Researcher: The target is RelE, the toxin of a bacterial addiction module. The site spans a helix and nearby strands and loops, rich in lysine and arginine.

Target sequence: MARKWKVYYYSESEDEESEIEIFINSKDDRNQAKILAWIEKLEELGPNLPRPYADILKDGIHELRIKLSGDQVRILYFFCYKDYVILTNQFIKRSDKVPKSEIDKAVKRREKFLKKYPEKEIGKLLS

Starting minibinder, 84 residues: PPRELLVEEEHDDFSVLWDRFTDALERVLREKGYSEDDIARFFIELLKSEEINGAYLVEVAGQKFRVPLGEREMRLYRLARGEQ

Predicted starting complex, target first:
């Protein structure tokens, strides 16, 4: 592997489990393996992860597309600084469009994240 | 990163077409008798694959998964990967 992106799951505080972790842990082994394989590919390729597995939505928010047993899952994320990827929220897609509320949630979480972790502070997330 | 495009024939966006394709692929694999574990592995290998050889192949590390996909499914797959 030439380069890895630093993947972080958004949480409201350092003491709380992220929405993404809760989602992953709720799944059986085979669906966990799928989610983790997709996240690993995002870690490997970052912005080069192509359609159909990822896409750009709006306002710098991206989506990861994962077919789980019976469900079309989306994980929203954004890139920041040199090589970070922050997974913000997930949902099951039930209509033709990504709900605006989910994009808005991702944007708000990005704002909170960048305020809390300026570039000089973000390295502490990697221990 | 590609933008969403309208498909002239159906006027569906890419996301809808891909969702329909993956739903159909999952159904076809179940109908052919693959276990849920095998189906999950197939999708992981599809993620890792750089191409499908022929109308219904996914090949990774010398292992081939043969799914009887029709021309419509293959057209959707090629469109989904951004092929011209």
């Amino acid at each position: 592997m030439a380069r890895k992106w630093k993947v972080y799951y958004y949480s409201e505080s350092e003491d709380e489990e992220s929405e993404i972790e809760i989602f992953i842990n709720s799944k059986d082994d085979r669906n966990q393996a799928k989610i983790l394989a997709w996240i690993e590919k995002l870690e490997e390729l970052g912005p080069n992860l192509p359609r159909p597995y990822a896409d750009i939505l709006k306002d710098g928010i991206h989506e990861l597309r994962i077919k789980l047993s019976g469900d079309q899952v989306r994980i929203l994320y954004f890139f920041c600084y040199k090589d970070y990827v922050i997974l913000t929220n997930q949902f099951i897609k039930r209509s033709d469009k990504v709900p605006k509320s989910e994009i808005d949630k991702a944007v708000k979480r990005r704002e909170k994240f960048l305020k809390k972790y300026p570039e000089k502070e973000i390295g502490k997330l990697l221990s | 990163p590609p933008r969403e495009l309208l498909v002239e024939e159906e006027h569906d966006d890419f996301s809808v077409l891909w969702d329909r394709f993956t739903d159909a692929l999952e159904r076809v694999l179940r109908e052919k008798g693959y276990s849920e574990d095998d189906i999950a592995r197939f999708f992981i290998e599809l993620l890792k694959s750089e191409e499908i050889n022929g109308a219904y192949l996914v090949e990774v590390a010398g292992q081939k998964f043969r799914v009887p996909l029709g021309e419509r499914e293959m057209r959707l797959y090629r469109l989904a990967r951004g092929e011209q």

Modeller: Two binder helices lie against that site. Every structure and binding effect here is computed rather than measured.

Researcher: The first round is D23S+A80L. Binder Asp23 forms a salt bridge with target Lys67 and a hydrogen bond with Gln72, while Ala80 grazes target Arg51. Is the predicted binding tighter or looser?

Modeller: Much looser, with no reliable pose. Serine cannot keep the salt bridge, though the bulkier leucine may share the blame. The starting design stays.

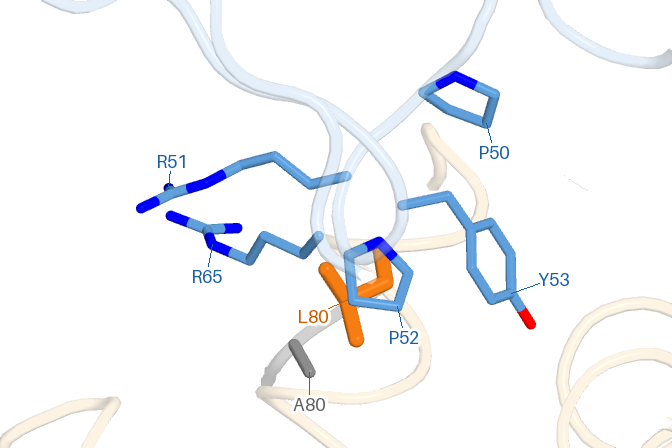
A80L laid onto the earlier pose near target Arg51 and Pro52, with the old side chain gray, the new one orange and target residues blue. In every panel, a dashed line is a polar contact in that particular model; a bond that most other predictions lack is treated as absent in the text.

Researcher: Binder Asp37 pairs with target Arg30. Would D37N be expected to raise or lower binding?

Modeller: Lower it, most likely, and the placement becomes uncertain. Asparagine is similar in size but neutral, which suggests the charge matters.

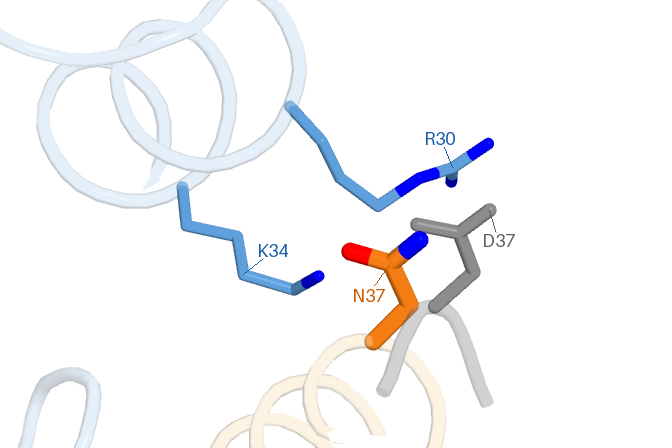
D37N beside target Arg30 and Lys34.

Researcher: In P2M+W18E+L46Y, binder Pro2 has no steady contact, Trp18 rests on target Pro52, and Leu46 makes a backbone hydrogen bond with target Tyr53. Is this a predicted downgrade?

Modeller: Yes, a large one, without a convincing pose. Replacing an aromatic ring against proline with a charge is a plausible cause, but the three mutations are not separated.

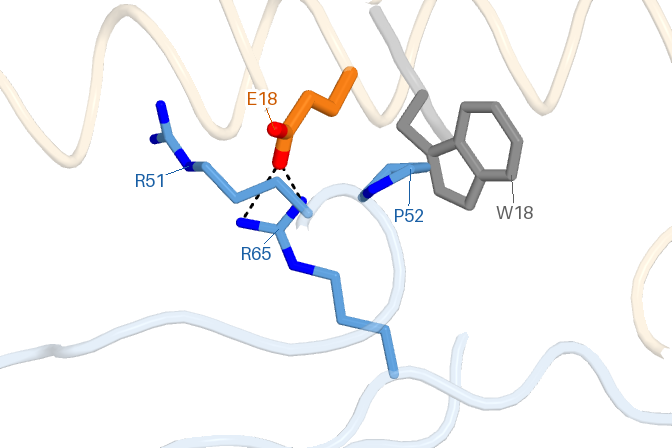
W18E near target Arg51, Pro52 and Arg65.

Researcher: Next is F14E+N53D. Binder Phe14 lies against target Arg51, Pro52 and Arg65; binder Asn53 has no lasting contact. Is the modelled binding tighter or looser?

Modeller: Tighter, making this the best design so far. The pose shifts, Glu14 forms a salt bridge with target Arg51, and binder Trp18 gains contact with target Tyr53 and Arg65. The new charge pair may outweigh repulsion from nearby target Asp55, although binder Asp53, still out of contact, could contribute.

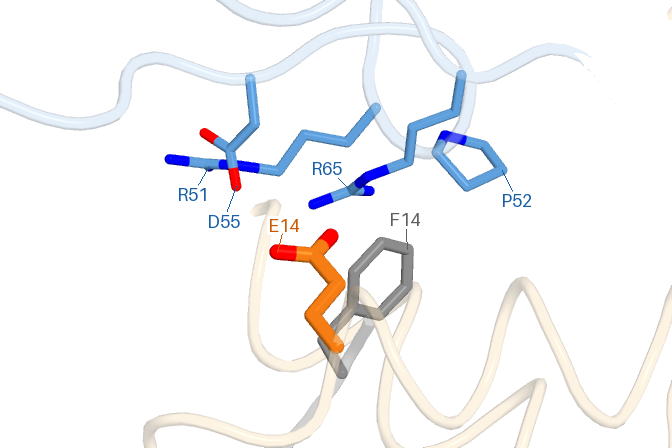
F14E among target Arg51, Pro52, Asp55 and Arg65.

Researcher: For L46M+I52V+R72K, binder Leu46 now just brushes target Tyr53, and the other two have no steady contact. Should we expect binding to rise or fall?

Modeller: Rise, most likely, so all three carry forward. Met46 also only brushes Tyr53 and the others stay clear of the target, so the contacts do not explain the gain.

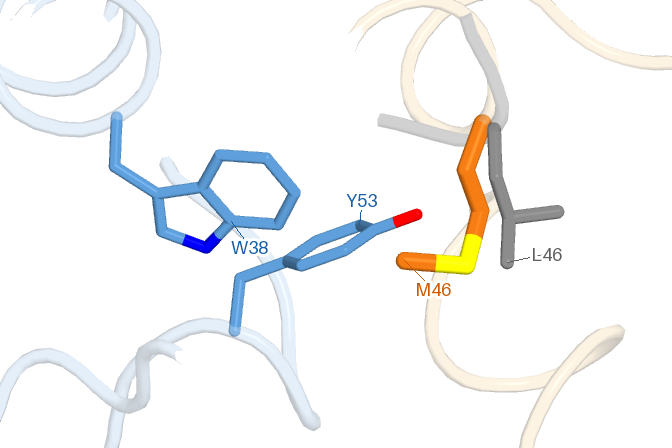
L46M near target Trp38 and Tyr53.

Researcher: Consider D19A+A40E+L47N. Binder Asp19 bonds with target Gln72, Arg74 and Lys93. Ala40 sits against target Arg30 and Lys34, and Leu47 against target Trp38, Lys41 and Tyr53. Is it a predicted downgrade from the best design so far?

Modeller: Yes, a severe one, and no pose is trustworthy. It removes two salt bridges, enlarges a small contact residue and makes a hydrophobic contact polar. Any of these could be responsible.

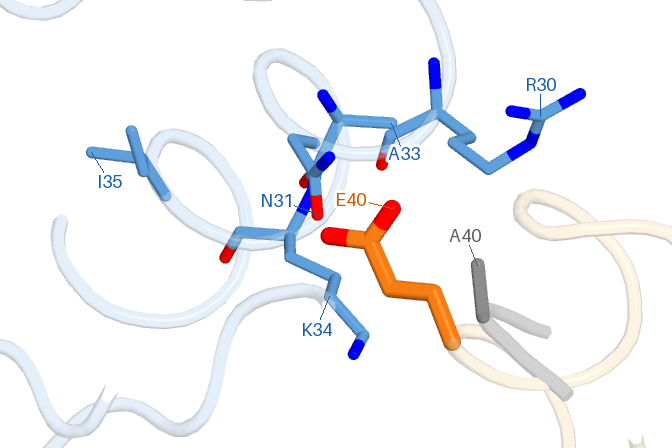
A40E laid onto the earlier pose near target Arg30, Ala33 and Lys34.

Researcher: A40S+M46L+A80S changes binder Ala40, on target Arg30 and Lys34; Met46, grazing target Tyr53; and Ala80, now on target Pro52. Is the computed binding tighter or looser?

Modeller: Far looser. Leu46 still grazes Tyr53, but Ser40 loses Arg30 and Ser80 loses Pro52. The pose shifts, and binder residues 14, 15 and 18 each lose a contact. Small nonpolar surfaces may suit these spots better than hydroxyls, though no mutation is isolated.

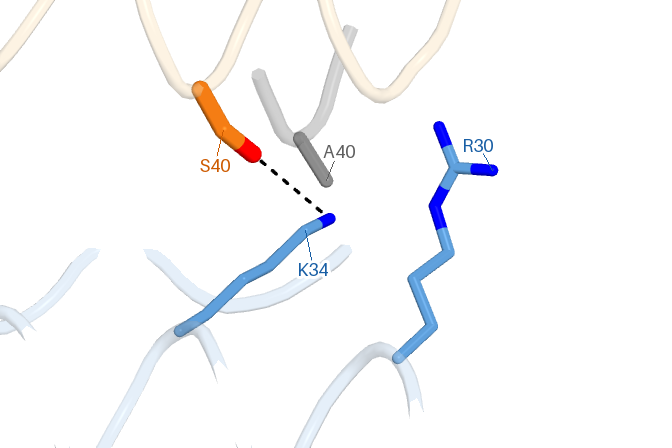
A40S beside target Arg30 and Lys34.

Researcher: Binder Glu26 makes a salt bridge with target Lys67. Would E26F be expected to raise or lower binding?

Modeller: Lower it sharply, leaving no dependable pose. A ring could lie along the lysine, but presumably cannot make up for the lost charge.

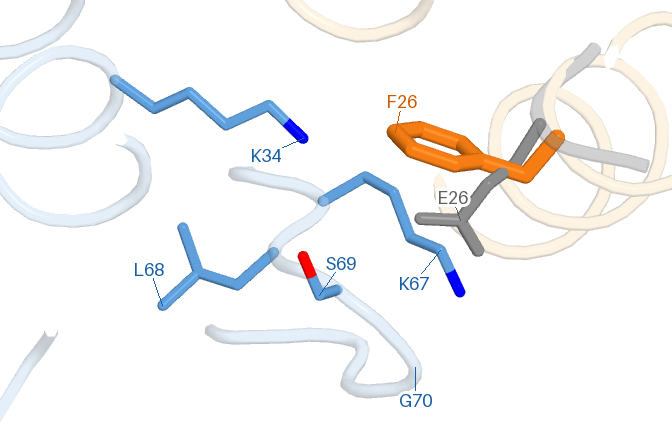
E26F laid onto the earlier pose near target Lys67, Ser69 and Gly70.

Researcher: Binder Thr22 touches target Lys67 and hydrogen-bonds to Gln72. Should T22Q count as a predicted downgrade?

Modeller: Yes, a major one, with the binder's position unresolved. Glutamine can also hydrogen-bond, but is probably too long for the space threonine fills.

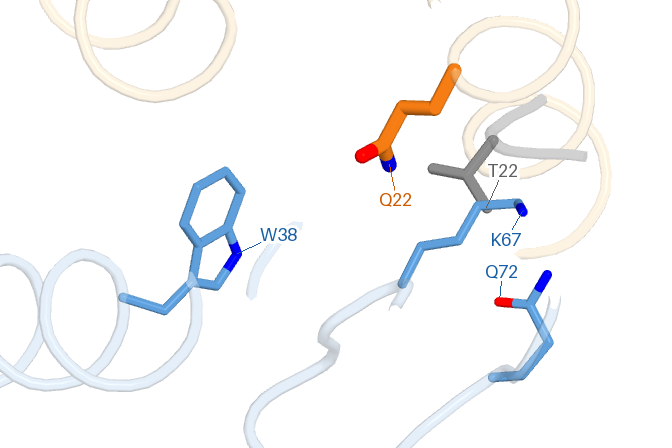
T22Q near target Trp38, Lys67 and Gln72.

Researcher: Binder Leu47 nestles against target Trp38, Lys41 and Tyr53. Is L47G predicted to bind more tightly or loosely?

Modeller: Much more loosely, and no clear pose emerges. Glycine likely leaves that largely hydrophobic patch unfilled and may weaken the binder's helix.

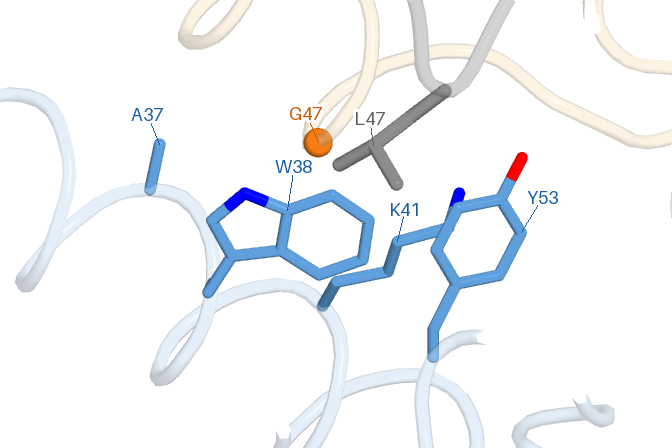
L47G facing target Ala37, Trp38, Lys41 and Tyr53.

Researcher: Binder Asp19 has salt bridges to target Arg74 and Lys93, plus a backbone hydrogen bond with Gln72. Would D19T be expected to raise or lower binding?

Modeller: Lower it greatly, with no credible pose. Threonine is polar but neutral, so it probably cannot hold the two positive partners.

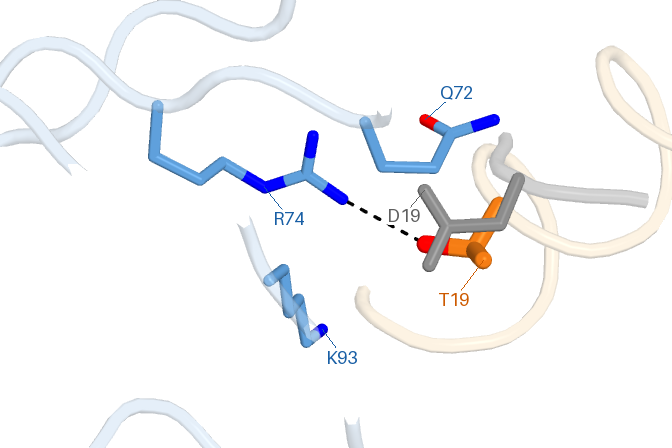
D19T near target Gln72, Arg74 and Lys93.

Researcher: E26G returns to the binder glutamate paired with target Lys67. Is that a predicted downgrade?

Modeller: Yes, a steep one, again without a settled pose. Both a large and a tiny replacement fare badly, pointing to the missing carboxylate as the shared cause.

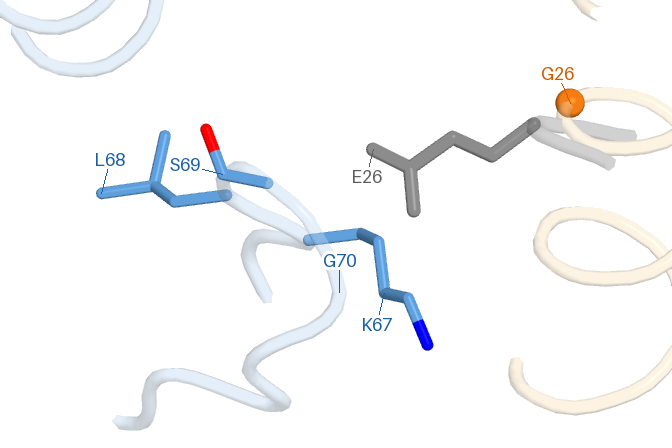
E26G near target Lys67, Ser69 and Gly70.

Researcher: In S15H+L79I, binder Ser15 hydrogen-bonds to target Arg74 and Lys93, while Leu79 has no steady contact. Is the modelled binding tighter or looser?

Modeller: Looser. His15 leans on target Arg65 and Lys93 without those bonds, and Ile79 stays clear. Binder Glu26 gains a bond to the backbone of target Gly70, but binder Trp18 loses target Trp38. Serine's compact hydroxyl probably fits better, though L79I may play a part.

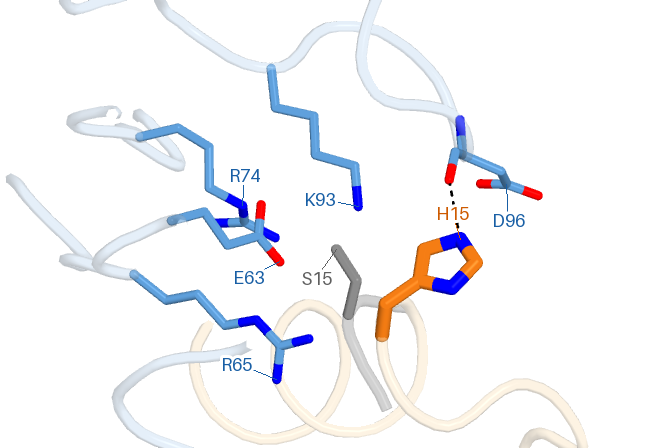
S15H among target Arg65, Arg74 and Lys93.

Researcher: A40G trims the binder alanine lying on target Arg30 and Lys34. Should we expect binding to rise or fall?

Modeller: Fall a long way. Gly40 hardly reaches Lys34. Some contacts appear elsewhere, but binder Phe43 loses target Lys34, Trp18 loses target Trp38, and Ser15 loses its backbone bond with target Arg74. Alanine's methyl seems to help seat the helix, and alanine also favors helices more than glycine does.

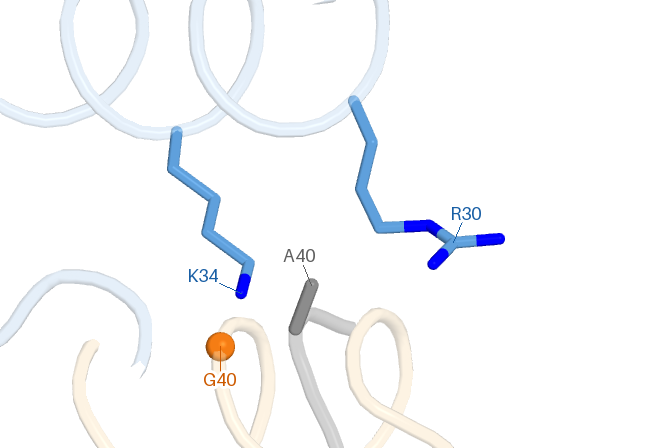
A40G beside target Arg30 and Lys34.

Researcher: Now D19E+R30L+F43Y. Binder Asp19 engages target Gln72, Arg74 and Lys93; binder Arg30 has no stable contact; Phe43 lies on target Lys34 and Lys67. Is it a predicted downgrade?

Modeller: Yes, a large one, lacking a reliable pose. Glu19 keeps the charge, so aspartate's shorter reach may matter, but tyrosine's added hydroxyl or R30L could equally be the cause.

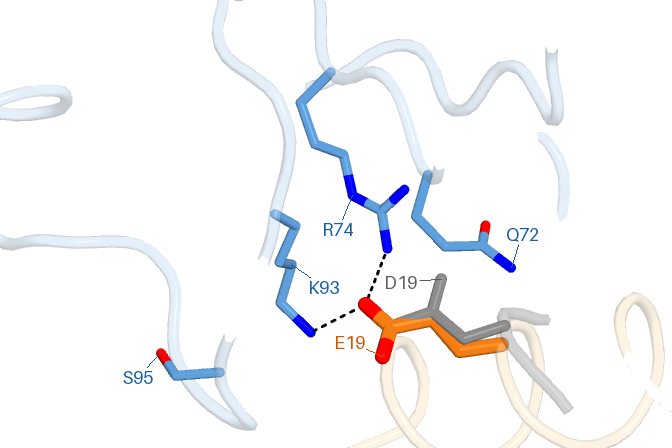
D19E near target Gln72, Arg74 and Lys93.

Researcher: Binder Leu25, in the first helix, makes no steady target contact. Is the predicted binding of L25I tighter or looser?

Modeller: Tighter, and it becomes the best design so far. Ile25 makes no contact either, so the interface offers no explanation. Altered packing within the binder is one possibility.

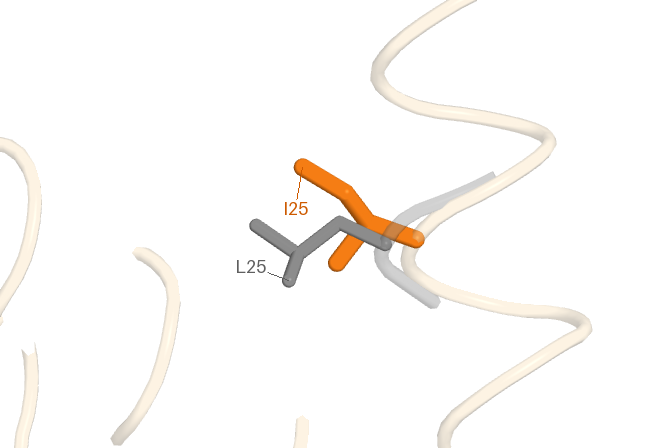
L25I, with no target residue close enough to draw.

Researcher: Binder Leu47 now touches target Ala37, Trp38, Lys41 and Tyr53. Would L47F be expected to raise or lower binding?

Modeller: Lower it substantially. The binder adopts a different pose, with Phe47 on target Pro52 and Tyr53. The ring may be harder to accommodate than leucine.

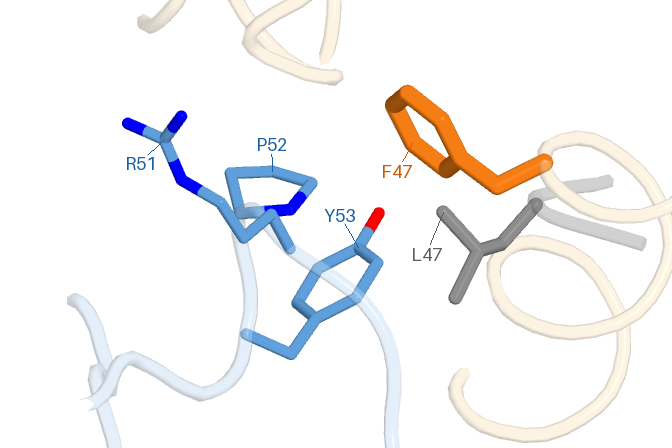
L47F near target Arg51, Pro52 and Tyr53, with the old binder laid onto the new pose.

Researcher: Binder Pro68 sits in a strand without steady target contact. Is P68E a predicted downgrade?

Modeller: No, a large upgrade, and it carries forward. Glu68 has no steady contact itself, but binder Glu14 gains target Pro52 and a salt bridge to Arg65, while binder Trp18 loses a hydrogen bond with target Gln72. Removing proline may regularize the strand, or the added negative charge may suit this basic site.

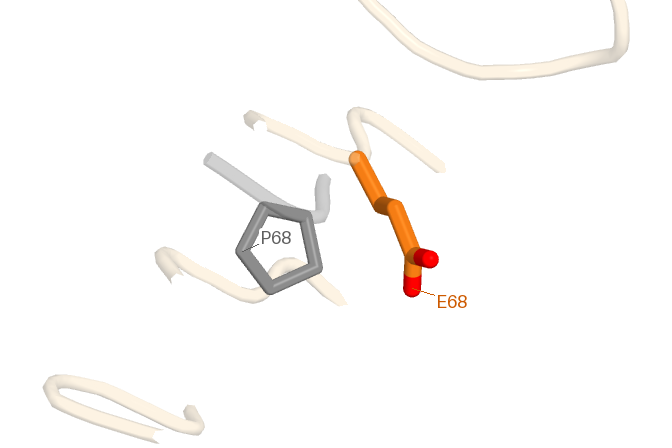
P68E, with no target residue near enough to show.

Researcher: D37E+L47F changes binder Asp37, paired with target Arg30, and Leu47, on target Ala37, Trp38, Lys41 and Tyr53. Is the computed binding tighter or looser?

Modeller: Looser, so neither is kept. Phe47 retains leucine's partners this time and adds target Leu49, so the ring can fit. However, Glu37 loses the salt bridge and only skims Arg30, while binder Ala40 and Ile44 lose target Lys34 and Ala37 respectively. Either larger side chain might be nudging the helix away.

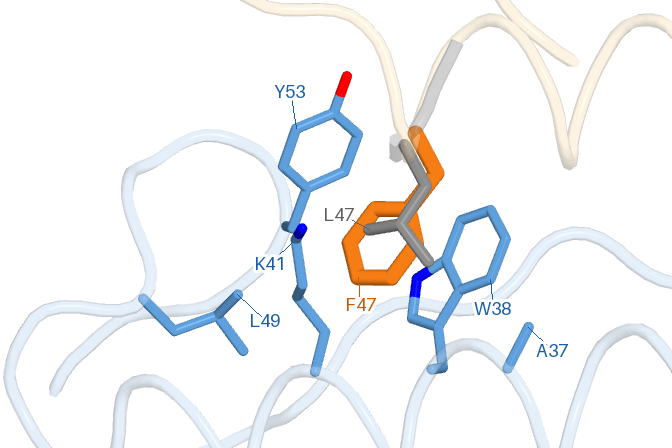
L47F among target Ala37, Trp38, Lys41, Leu49 and Tyr53.

Researcher: Which design is best overall?

Modeller: The one carrying F14E+L25I+L46M+I52V+N53D+P68E+R72K. It is predicted to bind far better than the start, with a confidently modelled interface.

Final sequence: PPRELLVEEEHDDESVLWDRFTDAIERVLREKGYSEDDIARFFIEMLKSEEVDGAYLVEVAGQKFRVELGEKEMRLYRLARGEQ

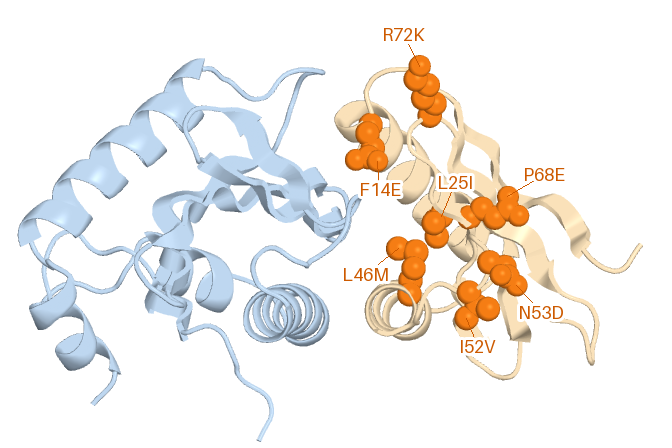
The whole final complex, with the target pale blue, the binder pale orange and side chains that differ from the start as orange spheres.

Researcher: What does this target want from a binder?

Modeller: The predictions favor acidic side chains facing its positive charges: binder Asp19 at target Arg74 and Lys93, Glu26 at Lys67, and Asp37 at Arg30. Binder Asp23 at target Lys67 and Glu14 at Arg51 and Arg65 fit that pattern, though neither is changed alone.

They also favor compact binder residues at close contacts: Thr22 and probably Ser15 for hydrogen bonds, and Ala40 against the target helix. Hydrophobic contact comes from binder Leu47 on target Trp38 and Tyr53, supported by Trp18, Phe43 and Ile44. Outside the interface, they prefer isoleucine at binder position 25 and glutamate over proline at 68.

They argue against neutralizing the paired acids, putting glycine at helical contacts, or enlarging Thr22 or Leu47. Even lengthening a contacting aspartate to glutamate appears only in variants predicted to bind worse.